Engineer: The target is a polymerase nucleotidyl transferase domain-containing protein from unclassified Elusimicrobiota, possibly just one domain of it.

Target sequence: MAKTQNKIKEIIKEYIVLLSQDIEIRKIILFGSFAKGKHYKDSDIDLAIISPDFRDKDHIENMKFLIYKTINLEGPPIEPLPYTPEEYKKCDSRSFLAEIKRTGKVIFSH

Starting minibinder: NREEFIRKLLKYLEPLFEEYREAQEKLSKYGSDSEMTNYIYKIRKEILRLLREIAKAAKEIKKKQ

This is the structural model for those sequences.
């Protein structure tokens, strides 16, 4: 458990460094099985990435960017979801983003 | 081969992209409920999985060059 959590933290730190080269990261939320402590060794690392730079392109292009930055990382796959600060602030209470905010862990904030 | 693999995945992705865009438009216009939200996230996860496989295959082609 502790060794797996440390490895996950290091993978996420490396991902943050890669992303920061190209976008301004406002917030990252870890959600899903890792946030709830119900993961197994091959579980995906689910991250919500909040950035103002996601305003300028459509959702699919932002997804392509985020996933492309994961392919050089070793370890469990990162499953990134892009959100704008506006989407984060004004999400519908029934949306999946609202559930991410309620159940996830903020692991990076600027 | 890797190039044919990529072409097959892109063909599979095309209807998923359309479905995702349409669902996002409905969400933006009408708001959400739990069924629409879950549907969008399922499509999104499948798209992300396929994009990762394409990116890995494309990297392997560049590695040989």
């Amino acid at each position: 458990m502790a060794k797996t959590q440390n490895k996950i933290k290091e993978i996420i730190k490396e991902y943050i460094v890669l992303l920061s080269q190209d976008i301004e990261i406002r917030k990252i939320i870890l959600f899903g099985s890792f946030a709830k402590g119900k993961h197994y060794k091959d579980s995906d690392i689910d991250l919500a990435i909040i950035s103002p730079d996601f305003r300028d392109k459509d959702h699919i292009e932002n997804m392509k960017f985020l996933i492309y930055k994961t392919i050089n990382l070793e370890g469990p796959p990162i499953e990134p979801l892009p959100y704008t600060p506006e989407e984060y602030k004004k999400c519908d209470s029934r949306s999946f983003l609202a559930e991410i905010k309620r159940t996830g862990k903020v692991i990076f904030s600027h | 081969n890797r190039e044919e693999f990529i072409r097959k995945l892109l063909k599979y992705l095309e209807p998923l992209f359309e479905e995702y865009r349409e669902a996002q438009e409905k969400l933006s216009k009408y708001g959400s409920d739990s069924e629409m939200t879950n549907y969008i996230y399922k499509i999104r996860k499948e798209i992300l999985r396929l994009l990762r496989e394409i990116a890995k295959a494309a990297k392997e082609i560049k590695k040989k060059q």

Every structure and binding effect here is computed, not measured.

What does Y20S+L48Q+R52G do to the binder?

Analyst: Predicted binding is weaker, with no reliable placement on the target. In the parent, Tyr20 on helix 1 rests against target His59, Ile60 and Met63. On helix 2, Leu48 meets target Met63 and Arg52 pairs with target Glu79. The replacements probably strip away too much packing and charge pairing.

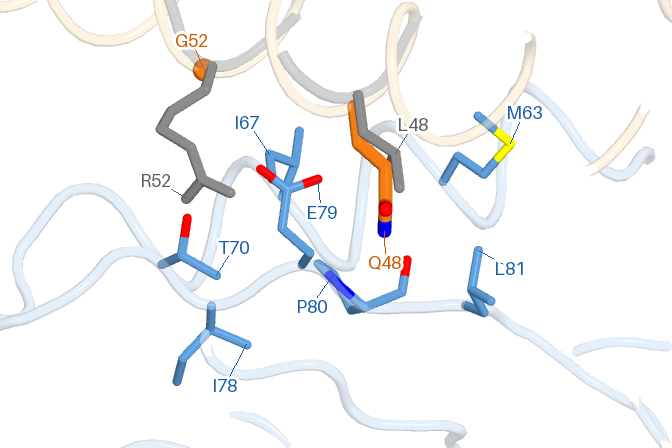
R52G and L48Q overlaid on the parent's pose near target Met63, Ile67 and Glu79, with old side chains gray, new ones orange and target residues blue. Throughout, dashed lines are the polar contacts of just the one model drawn; only those that persist from model to model count as bonds in the text.

Engineer: And S32L+Y41H+L48W?

Analyst: That is a predicted loss, and the pose is uncertain. The parent's loop residue Ser32 bonds through backbone to target Arg94, and Tyr41 on helix 2 touches target Phe96. Tryptophan may be too bulky for Leu48's place, though any of these changes could be responsible.

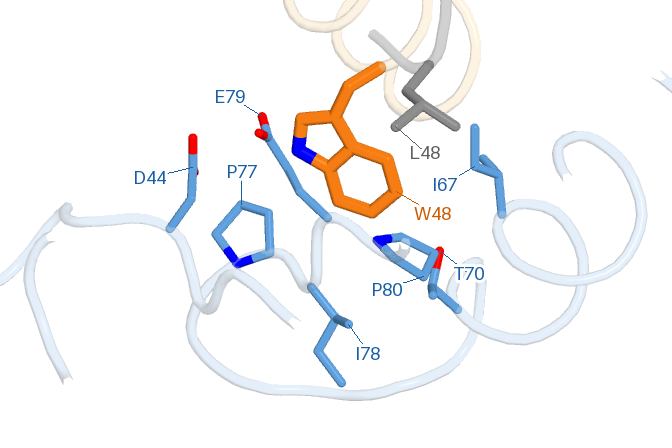
L48W near target Ile67, Glu79 and Pro80.

Engineer: What about R44E+L51F, both on helix 2?

Analyst: Predicted affinity rises sharply, making this the parent. Arg44 packed against target Leu81; Glu44 keeps that, adds Met63 and hydrogen-bonds to His59. Phe51 retains leucine's contacts with target Lys64 and Ile67 and reaches Ile60. A hydrogen-bond acceptor and a broader nonpolar surface plausibly both help, even though binder Arg21 loses its salt bridge to target Asp58.

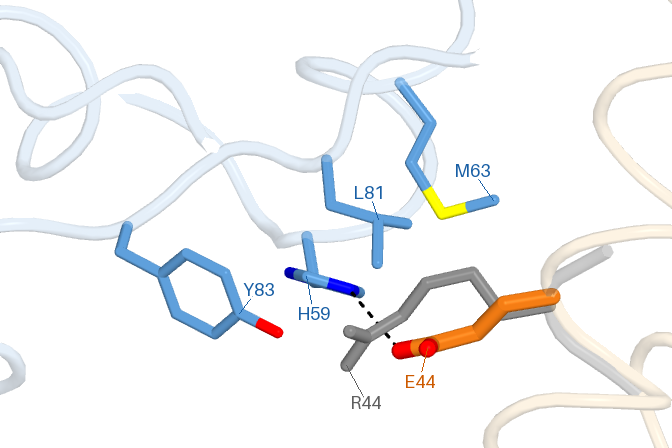
R44E beside target His59, Met63 and Leu81.

Engineer: How does R52Q+K59R fare?

Analyst: Computed binding drops steeply, and no dependable pose emerges. Arg52 bonded to the backbone of target Ile78 and paired with Glu79, a salt bridge that neutral glutamine cannot make. That seems the likelier cause, but binder Lys59, late in helix 2 against target Ile71 and Asn72, changes too.

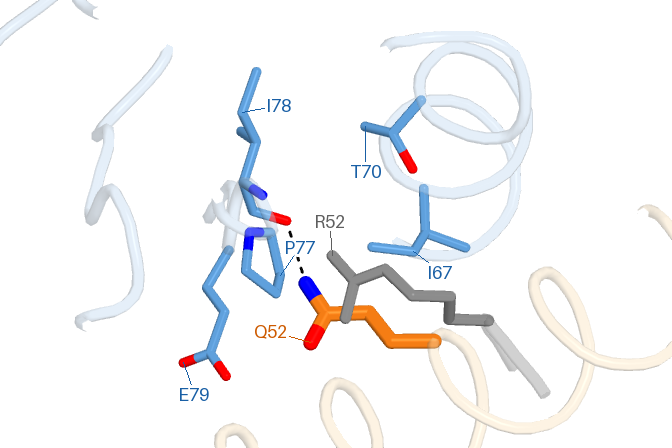
R52Q near target Ile67, Ile78 and Glu79.

Engineer: What happens with S32L+S34K+T37A?

Analyst: It is expected to enhance affinity and becomes the parent. Leu32 keeps the backbone bond to target Arg94 and spreads onto Asp92 and Ser95. Early in helix 2, Lys34 gains packing on target Arg94, albeit near positive Arg102, while Ala37 gives up threonine's bond to the Arg94 backbone. Better coverage of this target loop may outweigh those costs.

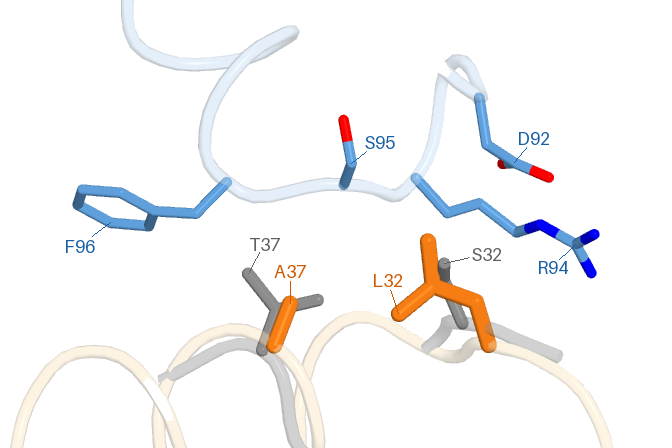
S32L and T37A along target Asp92, Arg94, Ser95 and Phe96.

Engineer: And Y20Q+E44Q+K59H?

Analyst: The predicted loss is large. Gln20 lacks tyrosine's packing on target His59 and Ile60, and Gln44 loses the His59 hydrogen bond and Met63 contact. The binder's own His59 bonds to target Tyr68 instead of Asn72. Letting go of target His59 may loosen the wider fit, since binder Leu32 also sheds contacts.

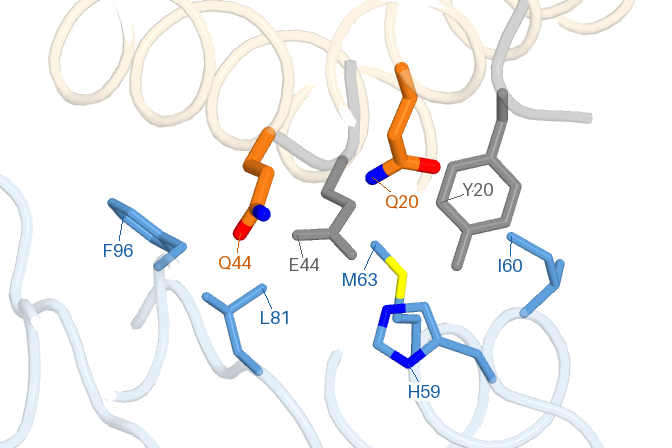
E44Q and Y20Q near target His59, Ile60 and Met63.

Engineer: What comes of R2L+R21Y+K59Q?

Analyst: Computed binding goes up, and the changes carry forward. On helix 1, Tyr21 hydrogen-bonds to target Asp58, where arginine no longer had a steady contact, while position 2 stays off the interface. Gln59 preserves lysine's contacts with target Ile71 and Asn72. The new bond is a possible contributor, but it is not isolated.

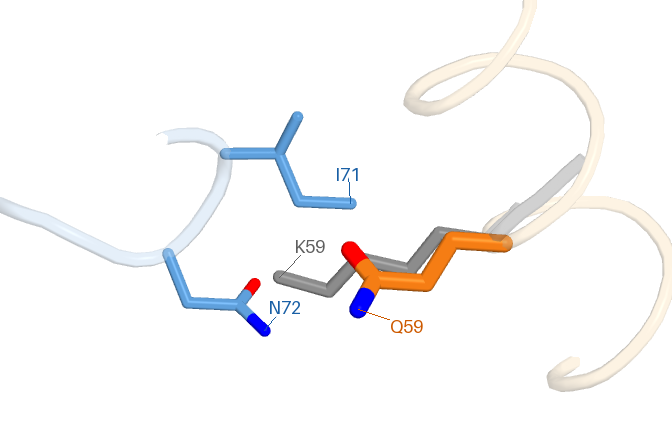
K59Q beside target Ile71 and Asn72.

Engineer: How about Y20F+Y21W+D33P?

Analyst: Predicted binding is much weaker. Phe20 loses hold of target His59 and Ile60, and Trp21 bonds to His59 in place of Asp58. In the binder's loop, Pro33 loses aspartate's faint contact with target Arg94, and neighboring Leu32 releases Arg94 too. Proline's rigidity might distort the loop, or the ring changes might reseat helix 1.

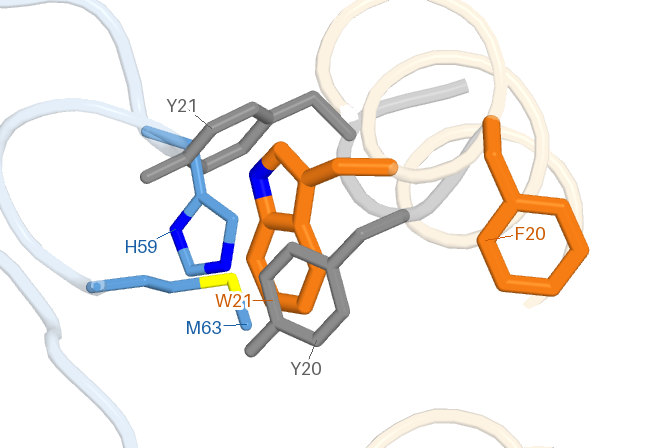
Y21W and Y20F near target His59 and Met63, with the old binder overlaid on the new pose.

Engineer: What does D33T+F51Y+A58E give?

Analyst: A predicted gain, and a new parent. On helix 2, Glu58 packs against target Tyr68 and hydrogen-bonds to it, where alanine made no lasting contact. Tyr51 keeps target Lys64, Ile67 and Tyr68 but drops Ile60, and Thr33 only grazes Arg94, as aspartate did. A carboxylate suits a tyrosine hydroxyl, so Glu58 offers the clearest explanation.

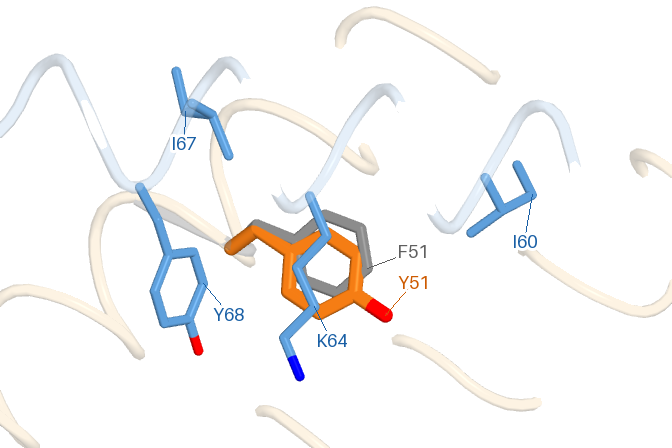
F51Y among target Ile60, Lys64, Ile67 and Tyr68.

Engineer: And F17Y+L32M+Q59E?

Analyst: Predicted affinity holds about level, so the parent stays. Tyr17 on helix 1 touches target Ile60 as phenylalanine did, and Met32 reproduces leucine's contacts, suggesting that similar side chains serve at both sites. Glu59 keeps target Ile71 but loses the Asn72 bond, with no evident net cost.

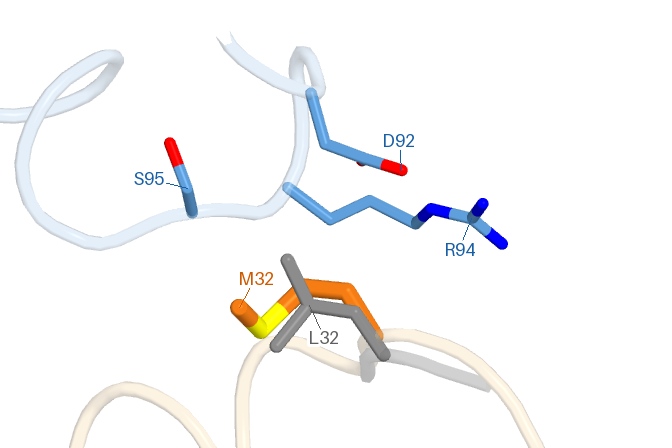
L32M against target Asp92, Arg94 and Ser95.

Engineer: What is the effect of Y20M+Y21H+R52N?

Analyst: It is expected to reduce affinity greatly, and the binder's position cannot be trusted. The parent's tyrosines covered target Asp58, His59 and Ile60, while Arg52 lay along Ile67 and Pro77 and paired with Glu79. Short, neutral asparagine probably cannot do that job, though the helix 1 changes may matter as well.

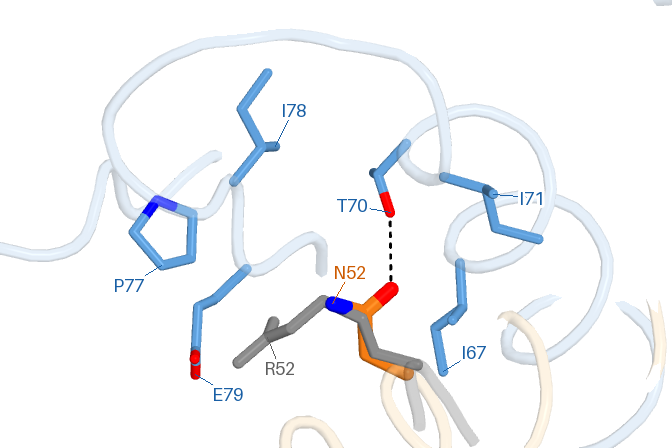
R52N near target Ile67, Pro77 and Glu79.

Engineer: What about E44Y+K45H?

Analyst: Predicted affinity falls a long way, and the pose moves. Tyr44 keeps target Met63 and Leu81 but loses the His59 bond. Next along helix 2, Lys45 formed salt bridges with target Asp44, Asp46 and Glu79; His45 only hydrogen-bonds to Asp46 and touches Glu79. Mostly neutral histidine seems a poor match for that acidic cluster.

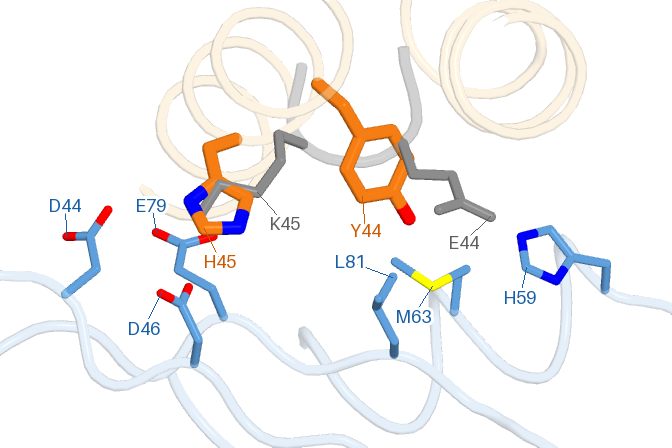
K45H and E44Y near target Asp44, Asp46, His59 and Glu79.

Engineer: And Y41Q+I47V+R49H, all on helix 2?

Analyst: Computed binding is essentially unchanged, and the parent stands. Gln41 keeps target Phe96 but loses Phe31 and Leu81, Val47 still meets Met63, and His49 forfeits arginine's salt bridges to Asp44 and Glu79. The contacts don't explain why this costs so little.

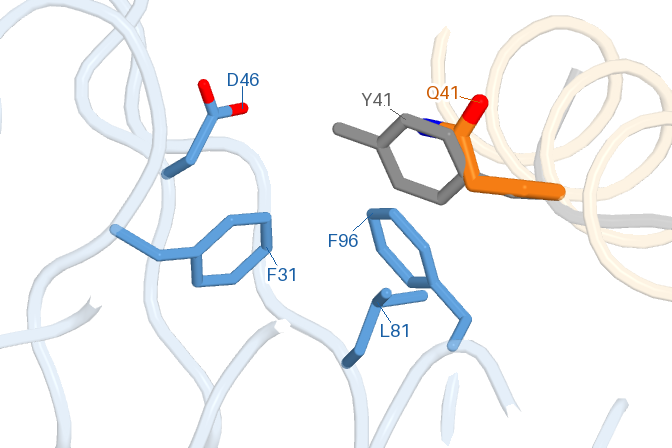
Y41Q near target Phe31, Leu81 and Phe96.

Engineer: How does Y41I+K45R+L48V compare?

Analyst: Predicted binding is weaker. Ile41 loses target Phe31, while Arg45 picks it up and pairs with Asp46 and Glu79, but not Asp44. Val48 keeps target Met63 and Ile67 yet misses Glu79 and Pro80. Valine may be too short to fill this spot, and it also favors helices less than leucine does.

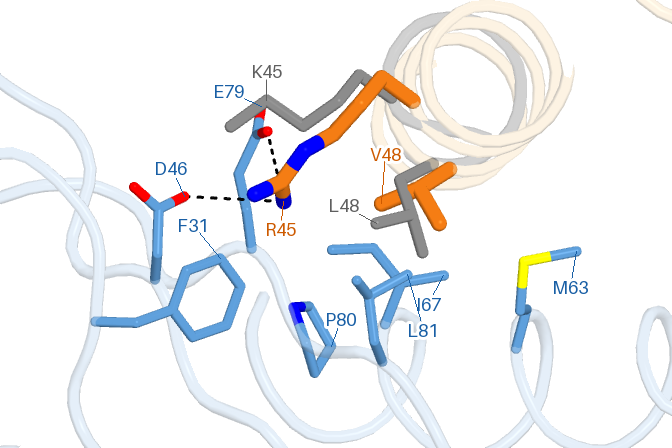
L48V and K45R near target Asp46, Met63, Glu79 and Pro80.

Engineer: What follows from Y20F+M36A+K63A?

Analyst: Computed binding goes down substantially. Phe20 again loses target His59 and Ile60, and binder Tyr21 and Leu32 lose their bonds to target Asp58 and Arg94. Positions 36 and 63 on helix 2 have no stable target contact before or after. That points toward Tyr20, although the contacts don't show why its hydroxyl would matter.

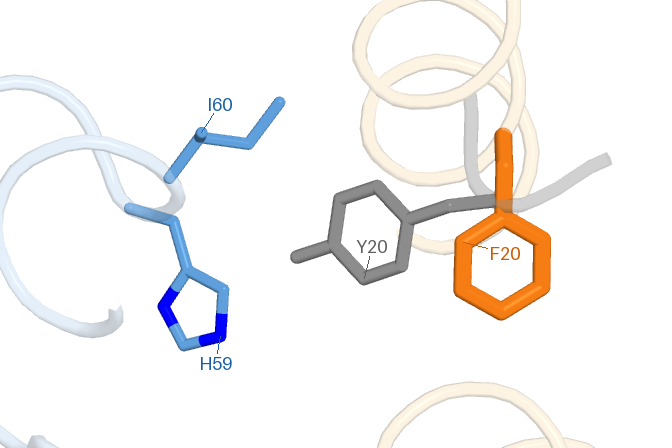
Y20F near target His59 and Ile60.

Engineer: And Y21R+N38H+E44I?

Analyst: That is expected to reduce affinity. Arg21 loses target Asp58 and Ile60, and Ile44 keeps only Met63, dropping Leu81 and the His59 bond, which a nonpolar side chain cannot make. On helix 2, His38 turns a glancing contact with target Phe96 into packing and bonds to Glu99, apparently too little to compensate.

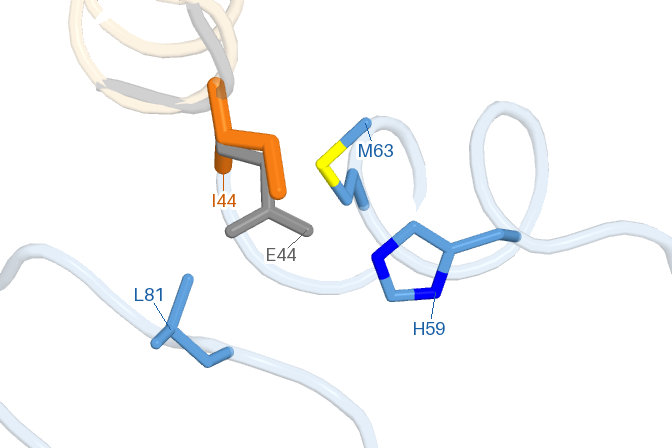
E44I near target His59, Met63 and Leu81.

Engineer: What does E44I+K45N+Y51F do?

Analyst: It brings a large predicted loss and a displaced pose. Ile44 leaves target His59 and Met63, touching Leu81 and Phe96, and Asn45 merely brushes Glu79, its salt bridges gone. Phe51 regains target Ile60 and belonged to an earlier gain, so suspicion falls on positions 44 and 45.

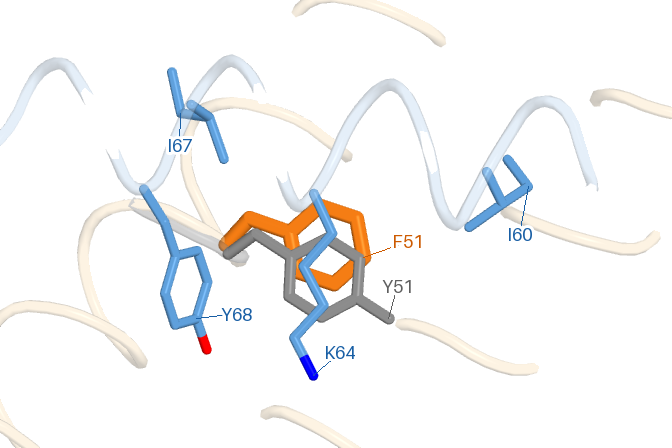
Y51F among target Ile60, Lys64, Ile67 and Tyr68.

Engineer: How about Y21H+R49E?

Analyst: Predicted affinity barely moves, so the parent is kept. His21 loses the bond to target Asp58 and only skims Ile60. Glu49 replaces salt bridges with like charge near target Asp44 and Glu79. Binder Arg52 regains its bond to the target Ile78 backbone, but the contacts don't fully explain the tolerance. Neither Tyr21 nor Arg49 appears essential.

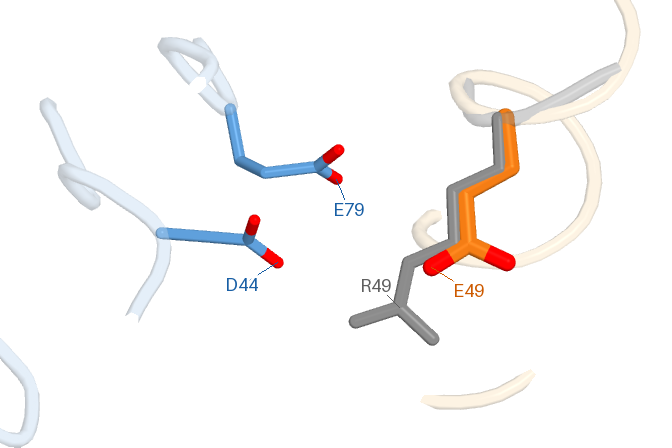
R49E near target Asp44 and Glu79.

Engineer: And P15T+E25R+K34Y?

Analyst: Predicted binding is about the same, and the parent remains. Positions 15 and 25 on helix 1 stay clear of the target. Tyr34 touches target Arg94 as lysine did, without the like charge near Arg102, while binder Arg49 loses its salt bridge to target Asp44. Any effects seem to be small or to cancel.

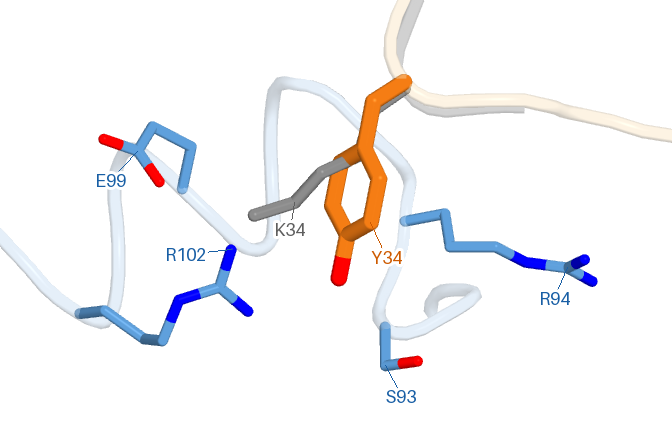
K34Y near target Arg94 and Arg102.

Engineer: Which design is best overall?

Analyst: The one combining R44E+L51F, S32L+S34K+T37A, R2L+R21Y+K59Q and D33T+F51Y+A58E. Its predicted binding is far stronger than the start's, with a confidently modelled interface.

Final sequence: NLEEFIRKLLKYLEPLFEEYYEAQEKLSKYGLTKEMANYIYKIEKEILRLYREIAKAEQEIKKKQ

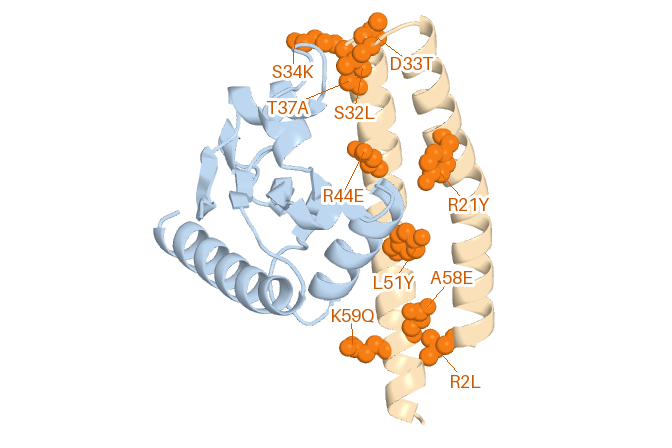
The final complex, with the target pale blue, the binder pale orange and side chains that differ from the start as orange spheres.

Engineer: What does this target want from a binder?

Analyst: The predictions favor a core of Tyr20 against target His59 and Ile60, Glu44 bonding to His59, Leu48 fitted between Met63 and Pro80, and long, positive Lys45 and Arg52 facing the acidic patch around Glu79. Every design replacing one of these has weaker predicted binding, though always alongside other changes.

Around that core, they favor an aromatic ring at binder position 51 over target Lys64, Ile67 and Tyr68, glutamate at 58 for Tyr68, and leucine or methionine at 32 against the Arg94 loop. Binder positions 17, 21, 34, 41, 47, 49 and 59 tolerate some substitutions. The predictions argue against removing the charge at 44, 45 or 52, making 48 shorter, bulkier or polar, and replacing Tyr20, even with phenylalanine.